Scientist: The target is the UPF0250 protein NOR51B_2089 from Gammaproteobacteria: MSPQDPPKIEFPCPYPIKVVGRAGEALEVAIIEIFTRHADDFDQSLMQVRASRAGTFVSITIVIEATGSDQLSALHEDLMATGLVSMVI

The starting antibody Fv, with its heavy chain (HC) and light chain (LC) each numbered sequentially, is: VH: EVQLVESGGGLVQPGGSLRLSCVASGFTFSDFQMNWVRQAPGKGLEWLSYIRKSGSIIYYADSVKGRFTISRDNAKNSMYLQMNSLRAEDTAVYYCVRRDGRGSRDPDDEPINSWGQGTLVTVSS VL: DIVMTQSPLSLPVTPGEPASISCRSSQSVVRNGRNLLDWYLQKPGQSPQLLIYLASNRASGVPDRFSGSGSGTDFTLKISRVEAEDVGVYYCMQLIIPMTFGQGTRLEIK

A model of the two together, with the target as the first chain:
């Protein structure tokens, strides 16, 4: 749980999530598996992948229709638990 | 029988506005994301916009971002494209397109792909 | 944006002979091991129709003389024996938002 309260969000809403991790197929597979479990309408064609200038890290941005704060917390928790993700924004 | 029928095309002056409609039948419209694609006379295809099932997630091509607005009314089985600040280069046939998901290697999961007949928009002085 | 480049842009073919169309993307179109790339045919006066989905899978009703191959950034559509009904413009399309098409390859009978 974030120490500062987020703005009041009315669900469902479009919600962008940015995942930063080391570049590789394993990261992408894990992200797709996790988002498929937690987002009913997840579409991998919407994944925007950007590499760092050295190519070592990637930023993957996905917009979902968020249904609640519990969903977002579970997503965050599963992403961090992979050991492949440096940051979730 | 699946049908996508576009309407609302016509002649408009530069700087003008036009609203296109796409009416769907023969399938559960609210289950599908939808797209607009255009084709200038004698030219190739250009993807313009994407809208998710509920209408909450929307994307635009850079060429139309800020000028065009996609929307849908699932109760009316309809999708819309509001086109503002029209330019000569917006002259094209506009297609309503259903392309679901990604399909799979399972032949029974082939992606559904449906195109309307198109509606012509001409932007000319 | 991912730029899709087709070659050739014009393809005159003798009936019964093979044809091959190349499509290259400026970035990988692979997500989760799938090539997010379709091939379409637009016959004269018609809306485009799906031929090949996800690089290599023939859509229903498409003759087996059509095949797709490739991965990553390089894709090929082949027609083993061109027939008169194959005339039209062929487009590749990548499915990552923002979606983009190749320029089209016009196939004509010599």
């Amino acid at each position: 749980m974030s120490p500062q309260d987020p703005p009041k969000i009315e669900f469902p809403c479009p919600y962008p999530i940015k995942v930063v991790g080391r570049a590789g197929e394993a990261l992408e597979v894990a992200i797709i598996e996790i988002f498929t479990r937690h987002a009913d309408d997840f579409d991998q064609s919407l994944m925007q992948v950007r590499a760092s200038r050295a190519g070592t890290f990637v930023s993957i941005t996905i917009v979902i229709e968020a249904t609640g704060s519990d969903q977002l917390s579970a997503l965050h928790e599963d992403l961090m638990a992979t050991g492949l993700v440096s940051m979730v924004i | 029988e699946v049908q996508l029928v576009e309407s609302g095309g016509g002649l408009v002056q530069p700087g003008g506005s036009l609203r296109l409609s796409c009416v769907a039948s023969g399938f559960t419209f609210s289950d599908f994301q939808m797209n607009w694609v255009r084709q200038a006379p004698g030219k190739g295809l250009e993807w313009l916009s994407y809208i998710r099932k509920s209408g909450s997630i929307i994307y635009y091509a850079d060429s139309v971002k800020g000028r065009f607005t996609i929307s849908r009314d699932n109760a009316k089985n309809s999708m819309y494209l509001q086109m503002n600040s029209l330019r000569a280069e917006d002259t094209a046939v506009y297609y309503c397109v259903r392309r679901d998901g990604r399909g799979s290697r399972d032949p029974d999961d082939e992606p559904i792909n449906s195109w309307g007949q198109g509606t012509l928009v001409t932007v000319s002085s | 944006d991912i730029v899709m480049t087709q070659s050739p842009l014009s393809l005159p073919v003798t009936p019964g002979e093979p044809a091959s169309i190349s499509c290259r993307s400026s970035q990988s179109v692979v997500r989760n091991g799938r090539n997010l790339l379709d091939w379409y045919l637009q016959k004269p006066g018609q809306s485009p129709q799906l031929l090949i989905y996800l690089a290599s899978n023939r859509a229903s009703g498409v003759p087996d003389r059509f095949s797709g191959s490739g991965s990553g950034t390089d894709f090929t559509l082949k027609i083993s024996r061109v027939e008169a009904e194959d005339v039209g413009v062929y487009y590749c399309m990548q499915l990552i938002i923002p979606m983009t098409f190749g320029q089209g390859t016009r196939l004509e009978i010599k």

How does it sit?

Colleague: All structures and outcomes here are computed, not measured. HC Arg52 forms salt bridges with target Asp41 and Asp43, while HC Tyr50 and Tyr59 pack against target Leu46. HC Ile57 covers the target strand from Val63 to Glu65, where HC Ser54 and Ser56 hydrogen-bond to Glu65. LC Arg31 and Asn32 engage target Glu28, and LC Ile97 makes backbone hydrogen bonds with target Ser45 and Gln48.

Scientist: Take lysine in place of HC Ile57, arginine in place of HC Tyr59 and glycine in place of LC Ile97. Improvement or regression?

Colleague: A predicted regression, with no reliable pose. All three original residues pack against the target, two on Leu46, so losing nonpolar contact is a plausible cause.

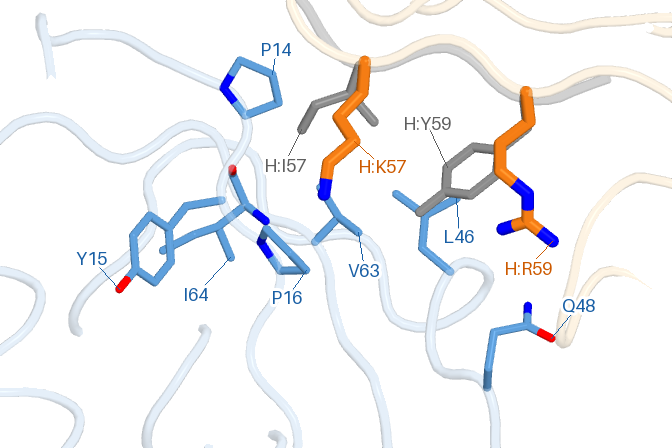
HC Lys57 and Arg59 overlaid on the earlier pose near target Leu46 and Val63, with old side chains gray, new ones orange and target residues blue. Throughout, dashed lines are the polar contacts of just the one model drawn; the text counts only contacts that most of the models share.

Scientist: Does binding rise with glutamine in place of HC Arg102, aspartate in place of LC Arg31 and leucine in place of LC Asn32?

Colleague: No, predicted binding falls, and the placement is uncertain. Aspartate may be repelled by target Glu28, the salt-bridge partner of LC Arg31.

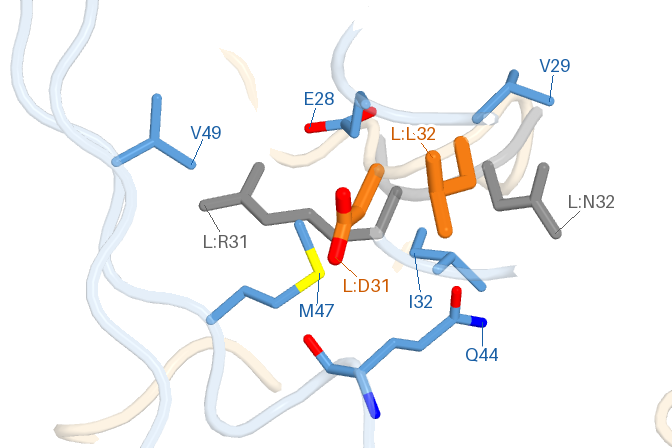
LC Asp31 and Leu32 overlaid on the earlier pose near target Glu28 and Ile32.

Scientist: What is the impact of tryptophan in place of HC Ile57 and histidine in place of LC Asn32?

Colleague: Predicted binding weakens, and no pose is trustworthy. The rings may fit poorly where smaller side chains meet target Val63 and Ile32.

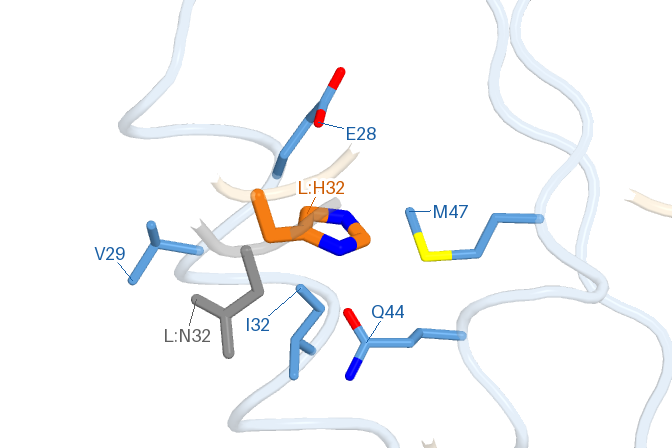
LC His32 with target Glu28 and Ile32.

Scientist: With alanine in place of HC Ser56, serine in place of LC Arg31 and asparagine in place of LC Arg34, does the candidate bind less well?

Colleague: Yes, less well by prediction, with no settled pose. Alanine cannot keep the side-chain hydrogen bond to target Glu65, nor serine the salt bridge to target Glu28.

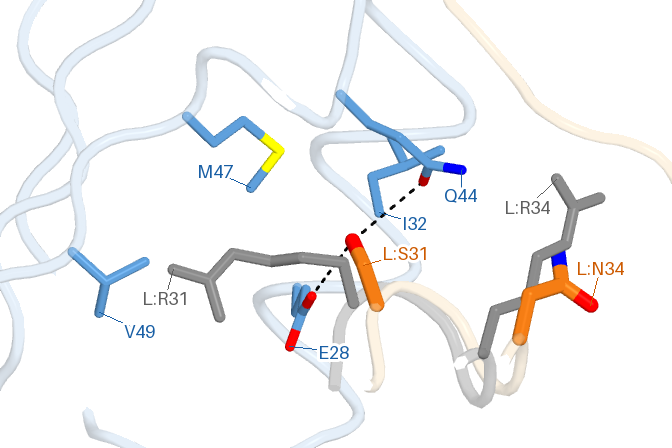
LC Ser31 and Asn34 with target Glu28, Gln44 and Met47.

Scientist: How do isoleucine in place of HC Tyr50, proline in place of HC Ser54 and serine in place of HC Ile57 compare with the incumbent?

Colleague: They probably match it. Hydrogen bonds to target Asp43 and Glu65 disappear, and HC Ser57 only grazes target Val63. New packing may compensate, including HC Pro54 on target Glu65 and HC Arg52 on target Leu46.

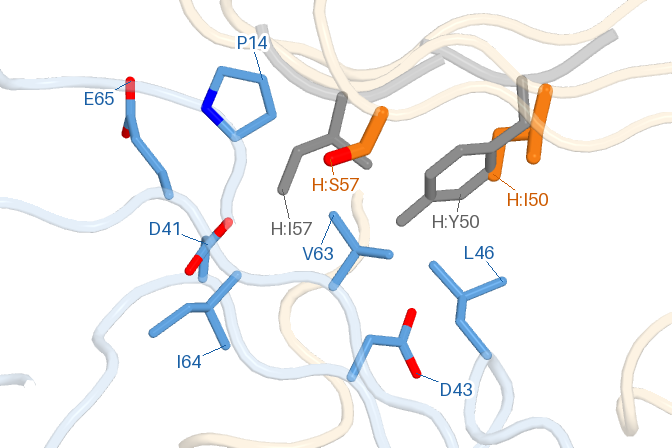
HC Ile50 and Ser57 with target Asp43, Leu46 and Val63.

Scientist: Are asparagine in place of LC Arg31 and tyrosine in place of LC Asn32 an improvement or a regression?

Colleague: A predicted regression, without a dependable pose. Again the positive charge facing target Glu28 is gone, though the bulky tyrosine could also be responsible.

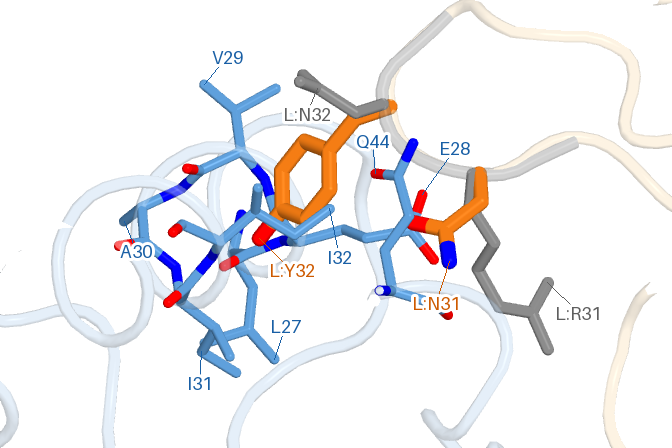
LC Asn31 and Tyr32 overlaid on the earlier pose near target Glu28 and Ile32.

Scientist: Do aspartate in place of HC Arg102 and valine in place of LC Ile97 raise binding?

Colleague: No, predicted binding is flat. Valine keeps the backbone hydrogen bonds and the packing on target Leu46. HC Asp102 approaches the like-charged target Asp43 without evident cost.

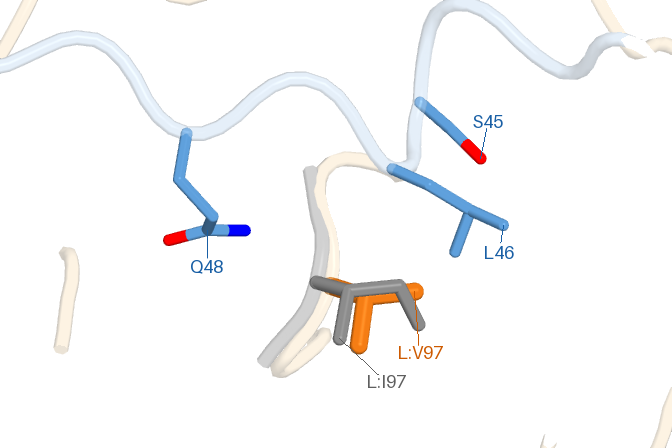
LC Val97 with target Ser45, Leu46 and Gln48.

Scientist: What do threonine in place of HC Ile57 and lysine in place of HC Arg102 do?

Colleague: Predicted strength is essentially unaffected. Threonine only brushes target Pro14 and Val63, and lysine, like the arginine, finds no lasting partner. HC Arg52 trades its bridge to target Asp43 for contacts with target Val63 and Ile64.

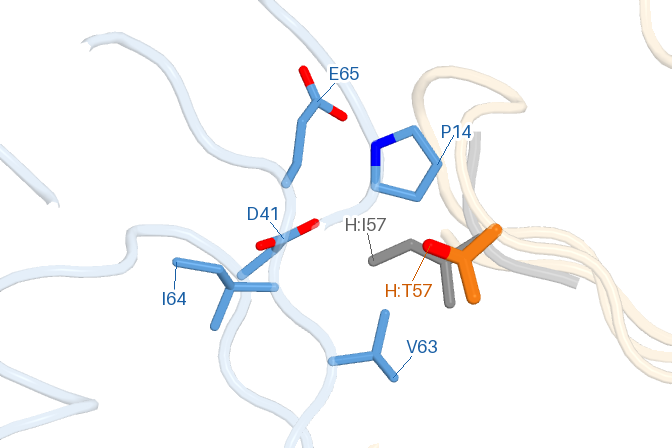
HC Thr57 with target Pro14, Val63 and Glu65.

Scientist: Is binding weaker with leucine in place of HC Gly103 and isoleucine in place of LC Asn32?

Colleague: No, it is predicted to be stronger, and this becomes the incumbent. Where glycine made no stable contact, HC Leu103 packs on target Phe42 and Gln44 and hydrogen-bonds to Phe42, backbone to backbone. LC Ile32 gives up a hydrogen bond but packs on target Glu28, Ile32 and Met47. Either substitution could help by burying more surface.

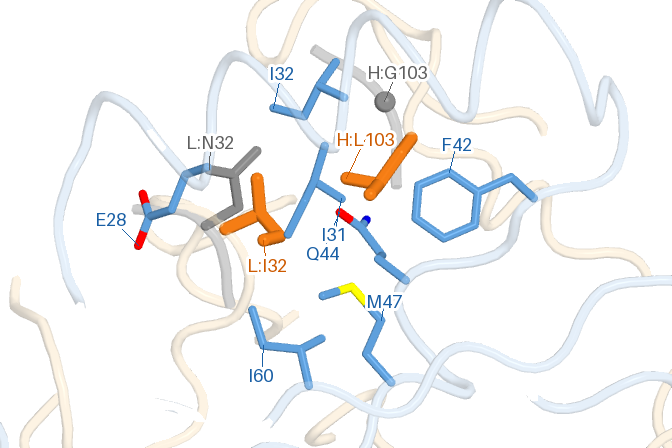
HC Leu103 and LC Ile32 near target Phe42, Gln44 and Ile32, with the old binder overlaid on the new pose.

Scientist: How does the candidate fare with leucine in place of HC Arg52, lysine in place of HC Ile58 and proline in place of HC Asp109?

Colleague: It probably outperforms the incumbent by a wide margin, and replaces it. HC Leu52 loses the salt bridge but still packs on target Asp41 and Leu46, while neighbouring HC Lys53 gains hydrogen bonds to target Asp40 and Asp41. Leucine may let this loop seat better. The other two make no persistent contact, but could act indirectly.

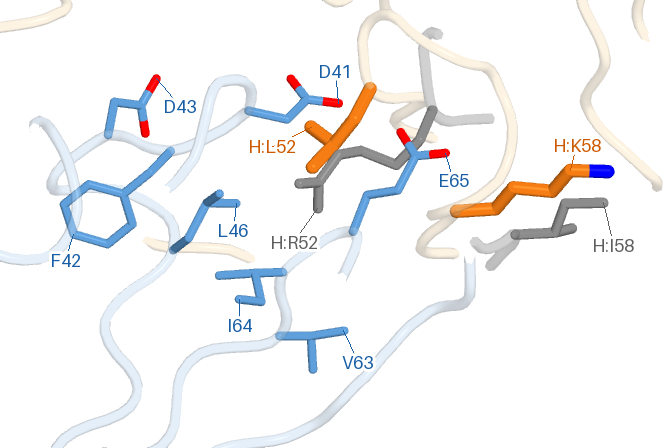
HC Leu52 and Lys58 with target Asp41, Leu46 and Glu65.

Scientist: Consider leucine in place of HC Ile112, asparagine in place of LC Ile32 and arginine in place of LC Met99. Improvement or regression?

Colleague: A predicted improvement, and all three carry forward. The restored LC Asn32 keeps a backbone hydrogen bond to target Glu28 but packs less. HC Leu112 has no steady contact, and LC Arg99, like methionine, just skims target Ser45. Other residues gain packing along target Asp43 to Ser45, but the contacts don't clearly explain the result.

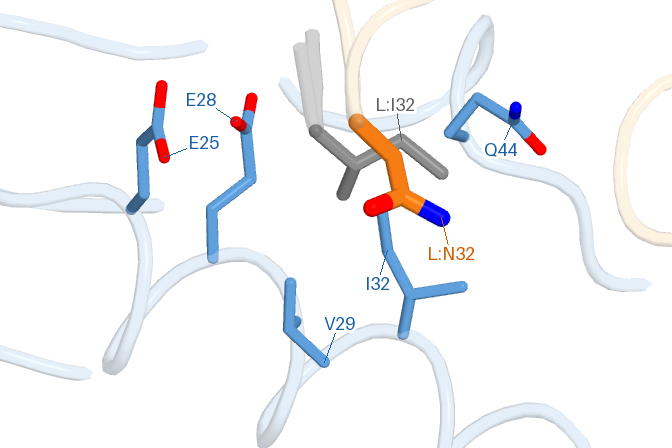
LC Asn32 with target Glu28, Val29 and Ile32.

Scientist: Do arginine in place of HC Leu52 and tyrosine in place of HC Asn113 raise binding?

Colleague: No, they lower it in the prediction. Salt bridges to target Asp41 and Asp43 return, but HC Gln33 loses its hydrogen bond to Asp41, and HC Tyr59 its packing on target Leu46. Arginine may disturb its neighbours. The new tyrosine finds no partner.

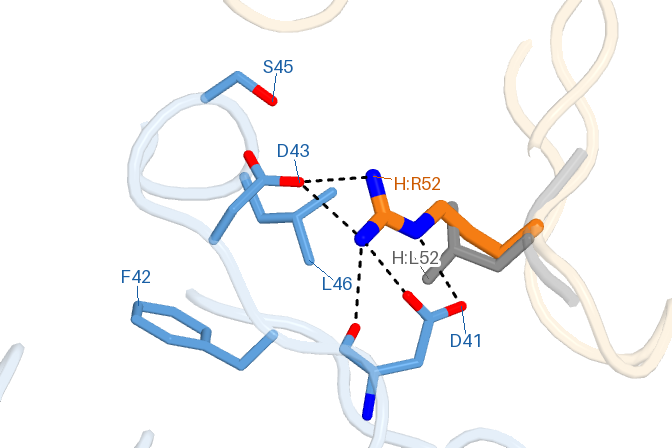
HC Arg52 with target Asp41, Asp43 and Leu46.

Scientist: What is the effect of arginine in place of HC Leu52 with glycine in place of HC Leu103?

Colleague: Predicted binding drops sharply. The salt bridges form, but glycine gives up leucine's packing along target Asp43 to Ser45 and its backbone hydrogen bond to Gln44. That loss plausibly deepens the fall.

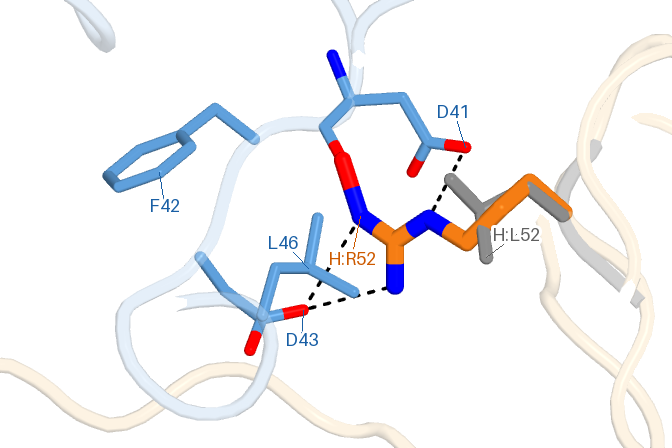
HC Arg52 with target Asp41, Phe42, Asp43 and Leu46.

Scientist: Do glutamine in place of HC Leu103 and tyrosine in place of LC Arg34 make it bind less well?

Colleague: No, about as well by prediction, so the incumbent stays. Glutamine contacts less than leucine but still packs on target Gln44, suggesting that reach matters more here than hydrophobicity. Tyrosine, like arginine, only grazes that residue.

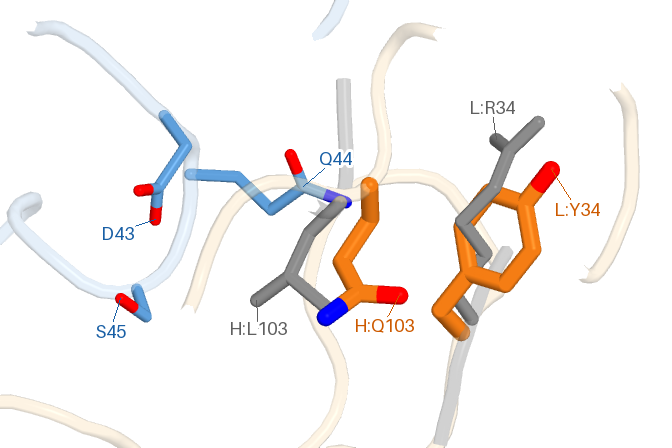
HC Gln103 and LC Tyr34 with target Asp43, Gln44 and Ser45.

Scientist: How do arginine in place of HC Leu52 and proline in place of HC Gly101 compare?

Colleague: They probably underperform the incumbent. Proline, like glycine, hardly meets target Asp43. Arginine regains its bridges, but HC Gln33 again loses its bond to target Asp41. The repeated pattern implicates arginine, though it never changes alone.

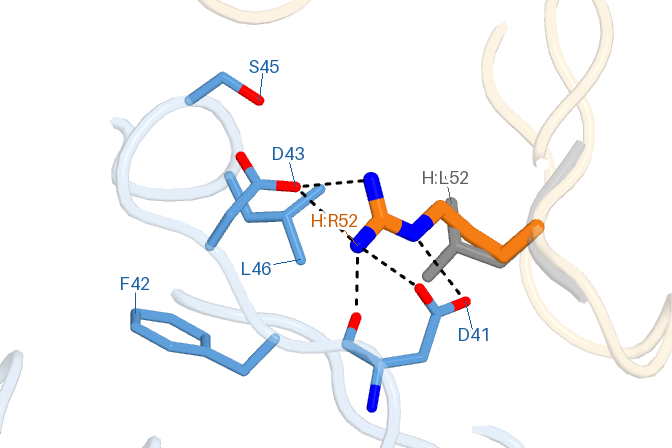
HC Arg52 with target Asp41, Asp43, Ser45 and Leu46.

Scientist: Are histidine in place of HC Gln33, asparagine in place of HC Leu52 and arginine in place of HC Ile57 an improvement or a regression?

Colleague: A large predicted regression, leaving no credible pose. The original residues contact target Asp41, Leu46 and the patch around Val63, so several supports may fail together.

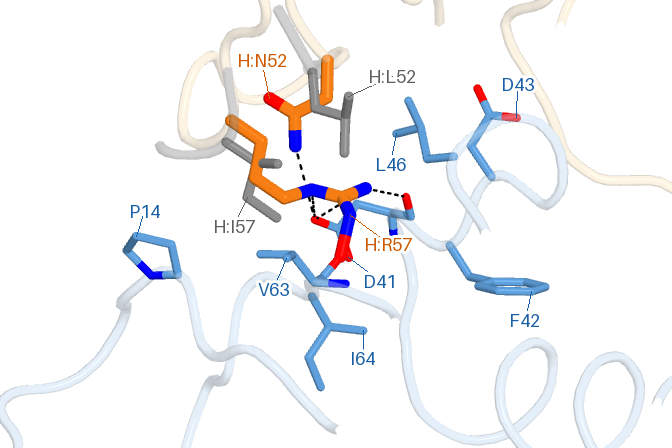
HC Asn52 and Arg57 with target Asp41, Leu46 and Val63.

Scientist: Which design is best overall?

Colleague: The incumbent, with a confident modelled interface and far better predicted binding than the start. It adds HC Leu52, Lys58, Leu103, Pro109 and Leu112, and LC Arg99: VH: EVQLVESGGGLVQPGGSLRLSCVASGFTFSDFQMNWVRQAPGKGLEWLSYILKSGSIKYYADSVKGRFTISRDNAKNSMYLQMNSLRAEDTAVYYCVRRDGRLSRDPDPEPLNSWGQGTLVTVSS VL: DIVMTQSPLSLPVTPGEPASISCRSSQSVVRNGRNLLDWYLQKPGQSPQLLIYLASNRASGVPDRFSGSGSGTDFTLKISRVEAEDVGVYYCMQLIIPRTFGQGTRLEIK

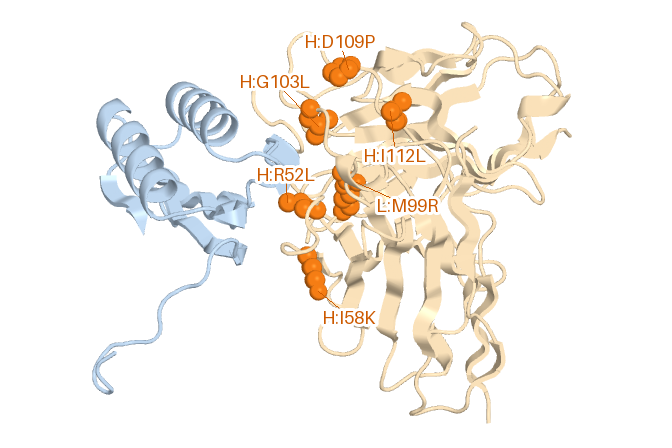
The final complex, with the target pale blue, the binder pale orange and side chains that differ from the start as orange spheres.

Scientist: So what does this target want?

Colleague: The predictions favor close packing along target Asp41 to Leu46. That means leucine at HC 52, with HC Gln33 and Lys53 supplying polar contacts to Asp41, and leucine or glutamine at HC 103 reaching Gln44. HC Tyr59 and isoleucine or valine at LC 97 cover target Leu46. LC Arg31 is worth keeping beside target Met47 and Val49, as is LC Asn32 by target Glu28. HC 57 accepts isoleucine, serine or threonine.

The substitutions to avoid, all judged in combinations, are arginine at HC 52 despite its salt bridges, glycine at HC 103, bulky or positive residues at HC 57, rings at LC 32, and replacements for LC Arg31.